Q: Which surface of the target, a nitric oxide synthase from Pseudomonadota, does this 72-residue minibinder cover?

Target sequence: MKINIVYATILGTSQMVAEDLEDALSEDHEVDVQDIMQVSPGDLGGDAFYVFISSTTGHGDMPDSTIDFVKSVNDTSPDLSALNFAIFGLGDQGYADTFNMGSEKLANLLTGAGATQIGTRGLFDASTGDMPEDIAIPWLEDILANMPALAEAV

Starting binder sequence: QITPEELIKEVKELADEEHVDLEKAVEYMREYRELRKKGLLSEEQKETYKKAMIKFFEKARNDPEGAFIKYF

A: Its second and third helices lie across target helices and loops rich in acidic residues, while its C-terminal tail reaches neighbouring loops and strands. All structures and outcomes here come from computational predictions, not measurements. Each mutant is built on and compared with the incumbent, the best design so far.

Q: What does Arg30→Phe/Phe68→Ser do in the binder's helix 2 and tail?

A: It is predicted to be neutral, so the starting design stays. Phe30 keeps arginine's contact with target Met16 and adds Gly12, while Ser68 gives up the ring's packing against target Tyr95. The effects may be small or may cancel.

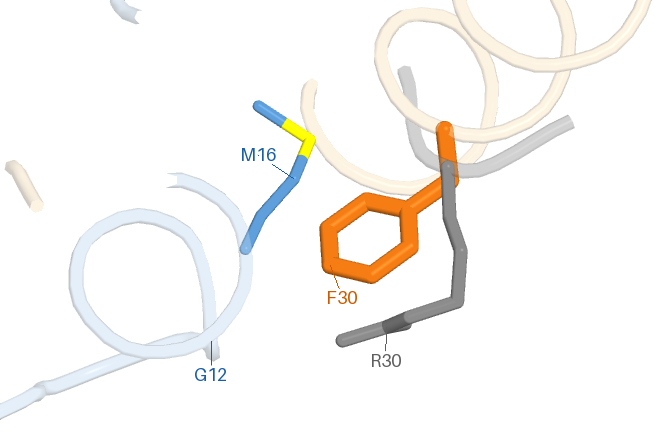
Arg30→Phe beside target Gly12 and Met16, with the old side chain gray, the new one orange and target residues blue. Dashes in these pictures mark polar contacts in a single prediction; the discussion ignores those that don't recur across predictions.

Q: And Lys50→Phe/Phe72→Tyr, in helix 3 and at the tail's tip?

A: This mutant is predicted to bind much more weakly. Lys50 normally forms a salt bridge with target Asp130, and Phe72 rests against target Thr13, Leu90 and Ala126. The mutant cannot be placed reliably, so its contacts offer no explanation.

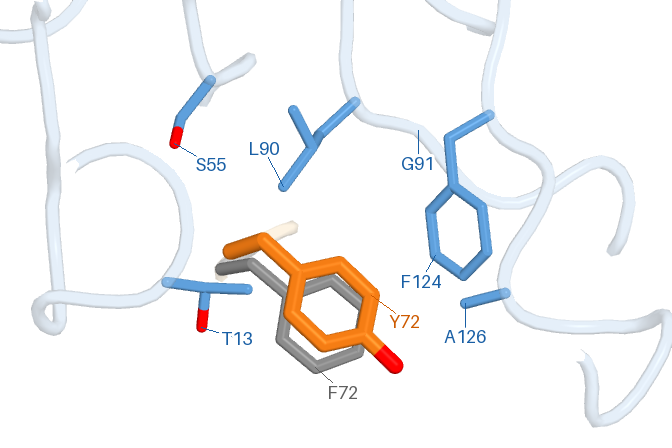
Phe72→Tyr with nearby target residues, including Thr13, Leu90 and Ala126.

Q: What about Arg36→His in helix 2?

A: The modelled interface deteriorates. Arg36 lies against target Met131 and pairs with Glu133 and Asp134, whereas histidine holds no consistent contact. It is probably too short, and too seldom charged, for this acidic patch.

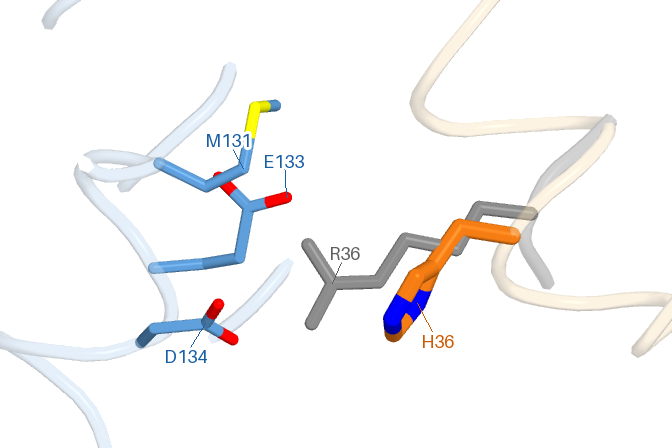
Arg36→His beside target Met131, Glu133 and Asp134.

Q: How does Arg61→Leu fare in helix 3?

A: It is a far poorer predicted binder. Arg61 packs against target Asp92, Gly94 and Tyr95 and forms a salt bridge with that aspartate. Losing the charge is a plausible cause, although the mutant's placement is too uncertain to show new contacts.

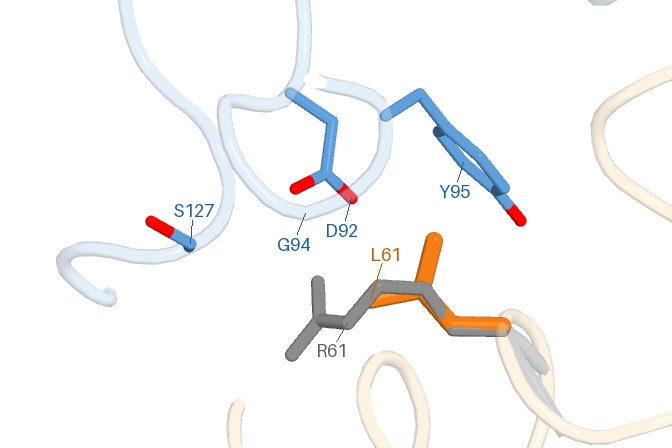
Arg61→Leu laid onto the earlier design's pose, near target Asp92, Gly94, Tyr95 and Ser127.

Q: What happens with Phe57→Arg/Phe72→Pro, in helix 3 and the tail?

A: The pair is predicted to bind more tightly and becomes the incumbent. Phe57 has no stable partner, but Arg57 forms a salt bridge with target Asp92. Pro72 leaves target Ser55, Leu90 and Ala126, instead touching Leu11 and making backbone hydrogen bonds with Ile10, Leu11 and Thr13. Either the added charge or the reseated tail could be responsible.

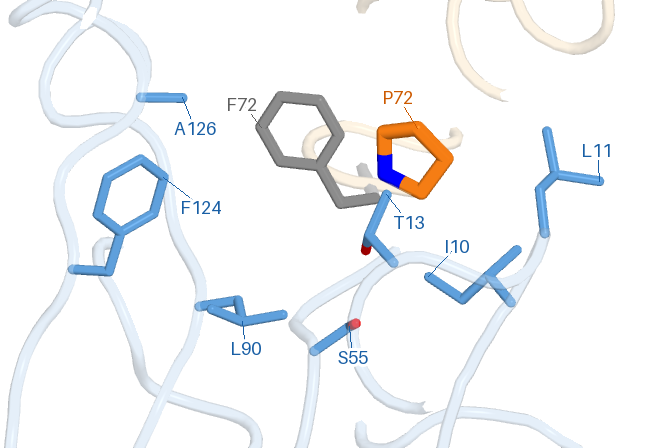
Phe72→Pro among target residues including Ile10, Leu11, Thr13 and Leu90.

Q: And Lys70→Gln in the tail?

A: The modelled interface improves, and Gln70 is carried forward. Lysine touches target Thr57, Tyr95 and Thr98 and hydrogen-bonds to the Gly58 backbone. Glutamine nestles among target Thr56, Thr57, Gly91, Asp92, Tyr95 and Phe99. It hydrogen-bonds to the backbones of Thr57, Asp92, Thr98 and Asn100 and to the Thr98 side chain, while its own backbone pairs with Thr56. An amide both donates and accepts hydrogen bonds, which likely suits this backbone-lined pocket.

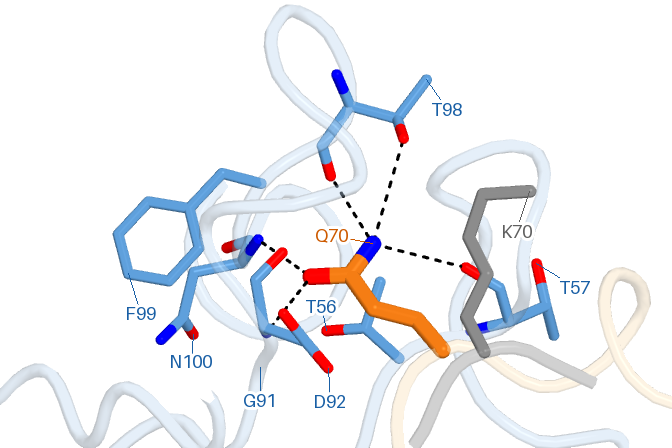
Lys70→Gln among target residues including Thr56, Thr57, Asp92, Thr98 and Asn100.

Q: What does Ile69→Leu do next door?

A: Predicted binding is essentially unchanged, so Ile69 stays. Leucine preserves the packing against target Ile10 and the backbone hydrogen bond to Tyr95, and adds Leu11, while binder Pro72 loses a backbone bond to target Gly12. The two aliphatic side chains seem interchangeable.

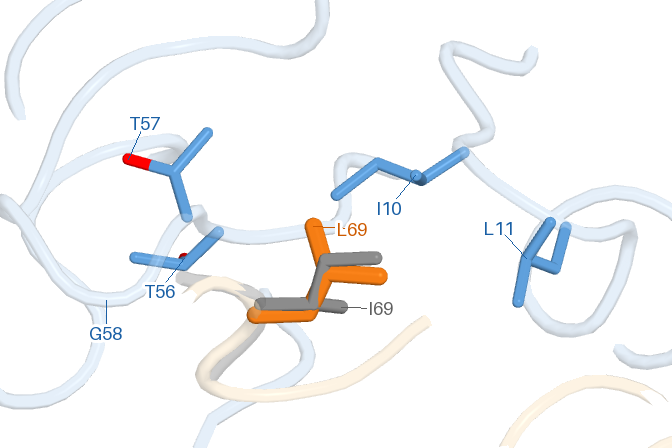
Ile69→Leu near target Ile10, Leu11, Thr56, Thr57 and Gly58.

Q: How about Ala60→Tyr/Gln70→Tyr, in helix 3 and the tail?

A: It underperforms badly in silico. Position 60 only grazes target Tyr95 with either side chain. Tyr70 still hydrogen-bonds to target Thr98 but loses the bonds to Thr56, Thr57, Asp92 and Asn100, suggesting that a ring cannot replace the amide.

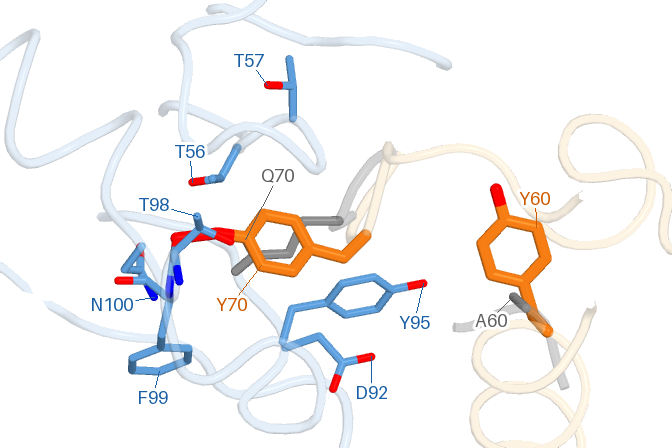
Gln70→Tyr and Ala60→Tyr with target residues including Thr56, Asp92, Tyr95 and Thr98.

Q: And Arg30→Trp/Gln70→Ser?

A: This is predicted to be strongly deleterious. Trp30 extends the contact with target Met16 to Gln15 and Glu19, but Ser70 merely brushes target Asp92 and Tyr95. Serine is polar, yet probably too short to span glutamine's pocket.

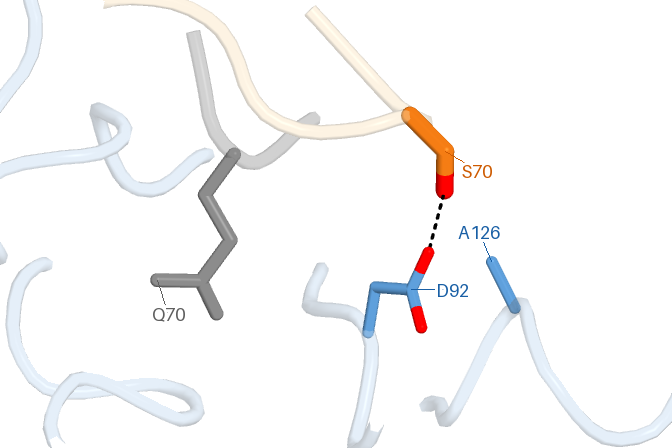
Gln70→Ser near target Asp92 and Ala126, with the old binder laid onto the new pose.

Q: What comes of Val26→Phe/Arg61→Tyr, in helices 2 and 3?

A: The modelled interface deteriorates sharply. Phe26 keeps valine's contacts with target Leu11 and Thr13 and adds Gly12 and Met16. Tyr61 retains arginine's packing partners but replaces the salt bridge to target Asp92 with a hydrogen bond, and the tail loses some backbone bonds. Lost charge, added bulk or both may be at fault.

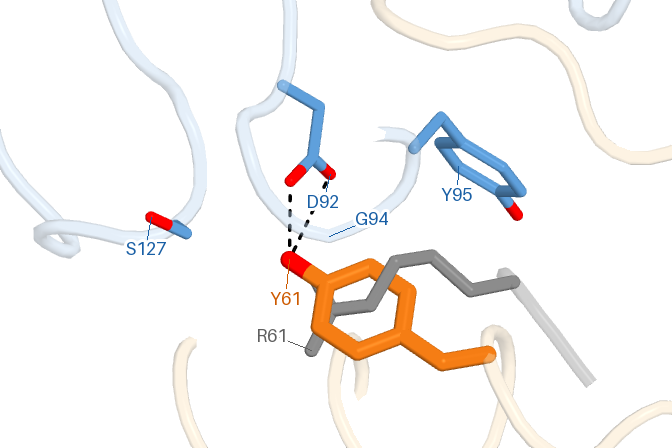
Arg61→Tyr beside target Asp92, Gly94, Tyr95 and Ser127.

Q: What about Phe68→Trp/Gln70→Tyr?

A: It is predicted to bind more weakly. Trp68 trades a backbone hydrogen bond with target Gly58 for packing against His59. Tyr70 touches target Gly91, Asp92 and Tyr95 but makes none of glutamine's hydrogen bonds, again a likely cost.

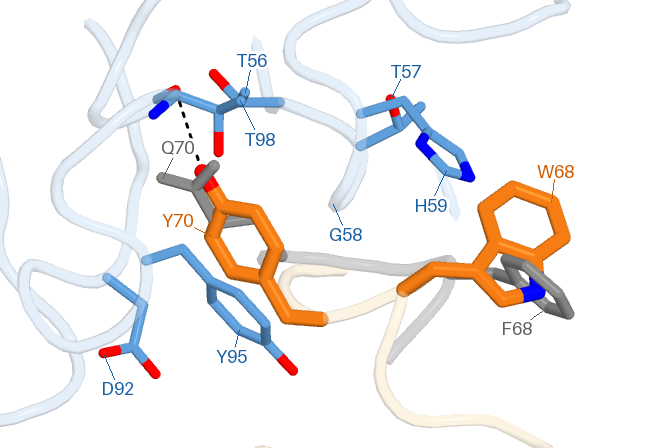
Gln70→Tyr and Phe68→Trp with target residues including Gly58, His59, Asp92 and Tyr95.

Q: And Arg30→Gln/Phe68→Asp?

A: This pair is predicted to be beneficial, and both mutations join the incumbent. Gln30 still touches target Met16, and Asp68 keeps the backbone bond with target Gly58. Binder Ala67 gains a backbone hydrogen bond to target Tyr95, but the contacts at the mutated positions do not explain the improvement.

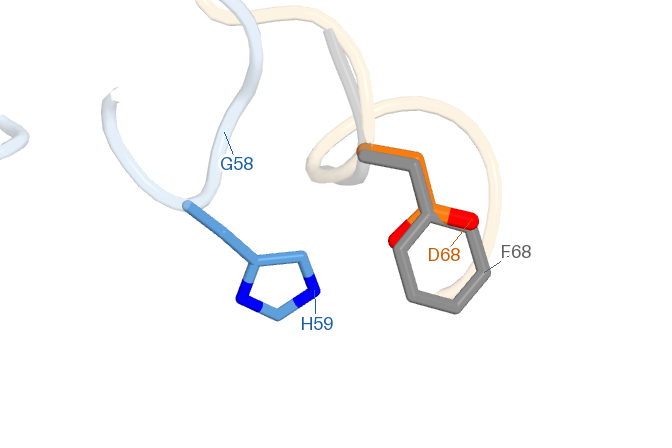
Phe68→Asp beside target Gly58 and His59.

Q: How does Met29→Gln/Lys50→Gln do, in helices 2 and 3?

A: It roughly ties in silico and is not kept. Met29 only skims target Thr13, whereas Gln29 reaches Met16 and Met131. Gln50 stays against target Gly129 and exchanges the Asp130 salt bridge for hydrogen bonds to Asp130 and the Thr128 backbone, which may compensate.

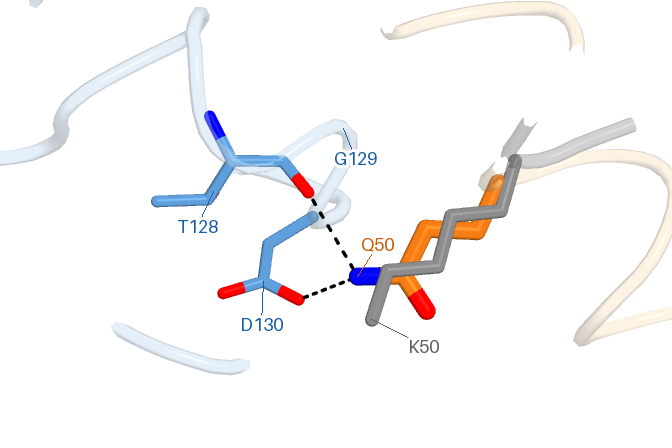
Lys50→Gln beside target Thr128, Gly129 and Asp130.

Q: What does Tyr49→Trp/Arg61→Asn do in helix 3?

A: It gives a much poorer predicted binder. Either ring at 49 hardly reaches target Met131. Asn61 touches target Gly94 and Tyr95 and hydrogen-bonds to Asp92, without the salt bridge. Together with the leucine and tyrosine mutants, this suggests that position 61 needs arginine's charge and reach.

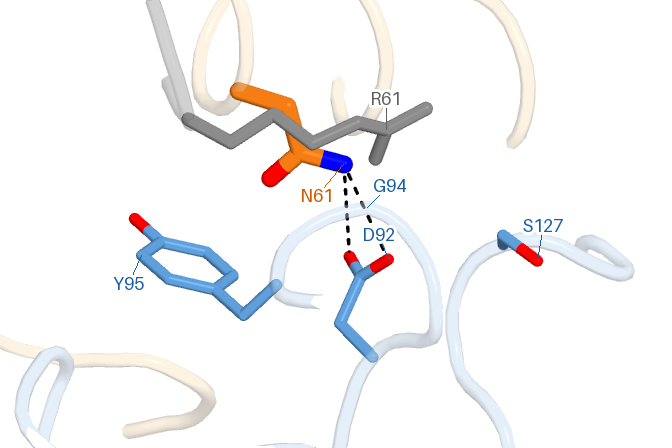
Arg61→Asn beside target Asp92, Gly94, Tyr95 and Ser127.

Q: And Gln30→Arg/Arg57→His?

A: The combination is predicted to be neutral, leaving the incumbent in place. Position 30 touches target Met16 either way. His57 loses the salt bridge to target Asp92 and settles against Ala126, so that bridge appears more dispensable than the one from binder Arg61.

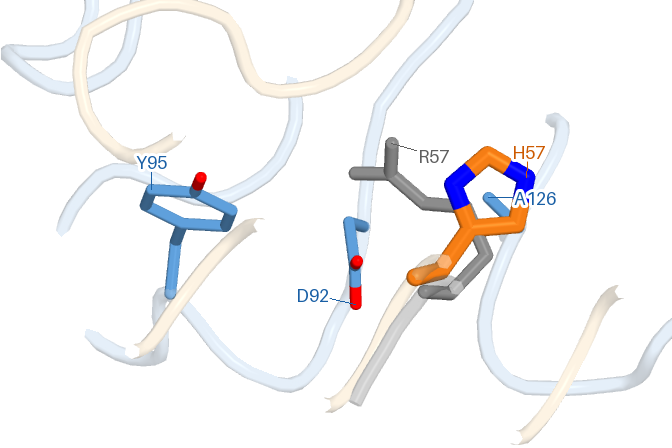
Arg57→His near target Asp92, Tyr95 and Ala126.

Q: What about Gln30→Arg/Ile69→Phe?

A: It underperforms in silico. Arg30 keeps the contact with target Met16, while Phe69 retains Ile10 and the Tyr95 bond but loses Leu11, which isoleucine touches in this incumbent. Binder Ala67 and Gln70 also lose contacts with target Tyr95 and Thr57, respectively. The ring may unsettle the tail, though its effect is not isolated.

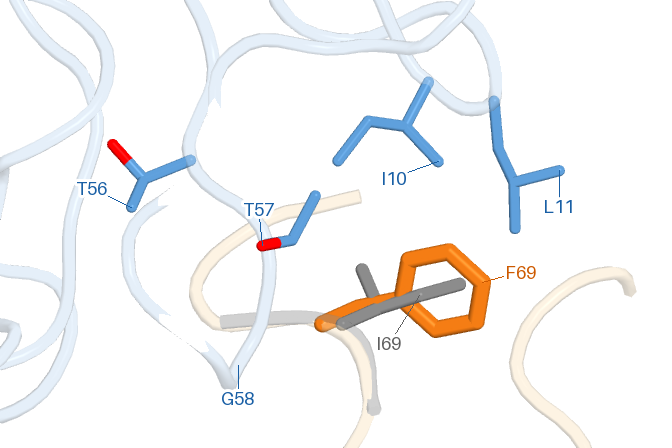
Ile69→Phe near target Ile10, Leu11, Thr56, Thr57 and Gly58.

Q: How does Ile69→Tyr/Gln70→Leu fare?

A: Predicted binding is far weaker. Tyr69 keeps only target Ile10, and Leu70 only target Asp92 and Tyr95. Leucine is close to glutamine in size, but its side chain cannot hydrogen-bond, which probably matters in this pocket.

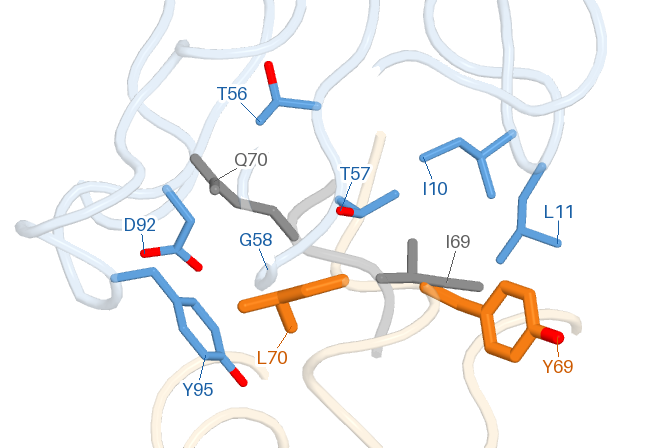
Gln70→Leu and Ile69→Tyr with target residues including Ile10, Leu11, Asp92 and Tyr95.

Q: And Glu23→Lys/Arg57→Pro, in helices 2 and 3?

A: The modelled interface deteriorates. Binder position 23 touches target Leu11 either way, and Pro57 swaps the bridge to target Asp92 for contact with Ala126. Histidine makes the same swap in a neutral mutant, so proline's strain on the helix or the charge reversal at 23 is a likelier cause.

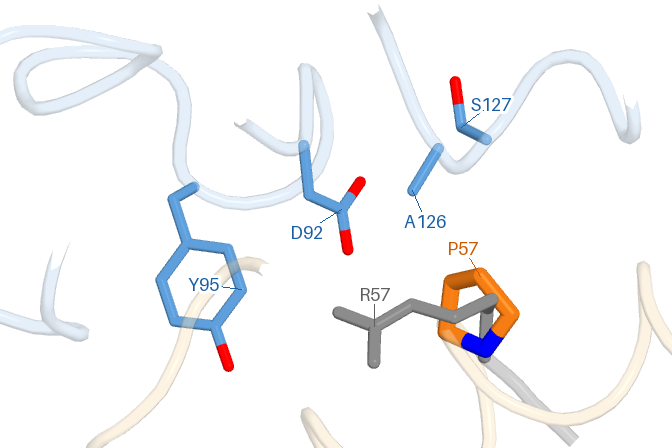
Arg57→Pro near target Asp92, Tyr95, Ala126 and Ser127.

Q: What happens with Ala67→Lys/Gln70→Asp in the tail?

A: It is predicted to be highly deleterious. Lys67 loses alanine's backbone bond to target Tyr95 and finds no lasting partner. Asp70 keeps hydrogen bonds to target Thr56 and Asp92 but loses those to Thr57, Thr98 and Asn100. Its shorter side chain lacks a donor, and its charge may be unwelcome beside Asp92.

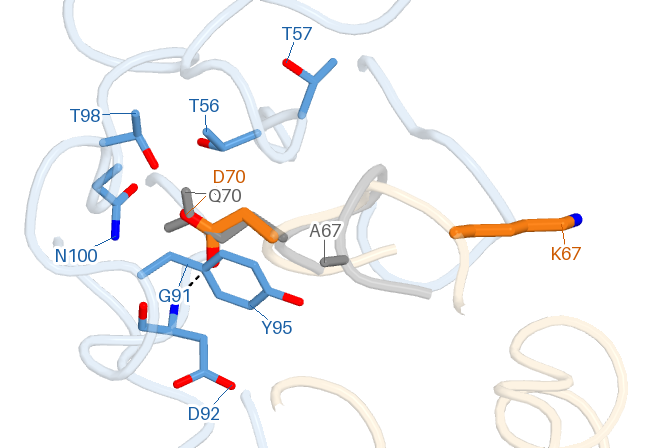
Gln70→Asp and Ala67→Lys with target residues including Thr56, Asp92, Tyr95 and Asn100.

Q: Which design is best overall?

A: The one carrying Arg30→Gln/Phe57→Arg/Phe68→Asp/Lys70→Gln/Phe72→Pro. It is a far better predicted binder than the start, with a confidently modelled interface.

Final binder sequence: QITPEELIKEVKELADEEHVDLEKAVEYMQEYRELRKKGLLSEEQKETYKKAMIKFREKARNDPEGADIQYP

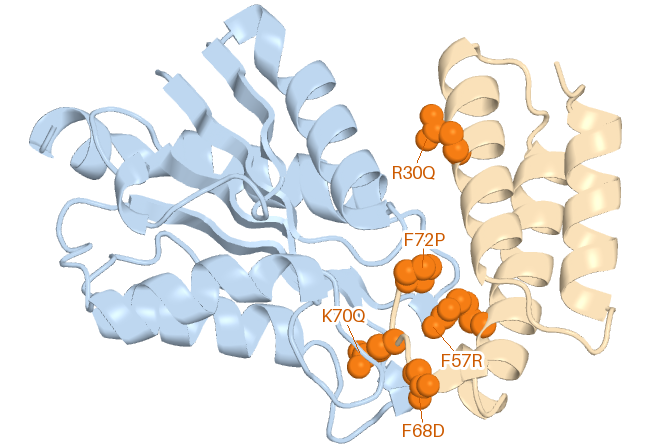
The whole final complex, with the target pale blue, the binder pale orange and side chains that differ from the start as orange spheres.

Q: So what does this target want from a binder?

A: The predictions favor glutamine at 70, hydrogen-bonding into the pocket around target Thr57, Asp92 and Thr98. They also favor arginine at 61, facing target Asp92, and at 36, facing Glu133 and Asp134. Single mutations support all three.

The modelled tail grips largely through its backbone, with isoleucine or leucine at 69 against target Ile10 and Leu11, and binder Tyr71 against target Leu90 and Phe124. On the binder, Arg57 with Pro72 and Gln30 with Asp68 are supported only as pairs, while positions 29, 30, 50 and 57 tolerate some alternatives.

The predictions argue against replacing the arginines at 36 and 61, and against aromatic, aliphatic, short or charged residues at 70. Less certainly, they disfavor rings at 69 and proline at 57 within helix 3.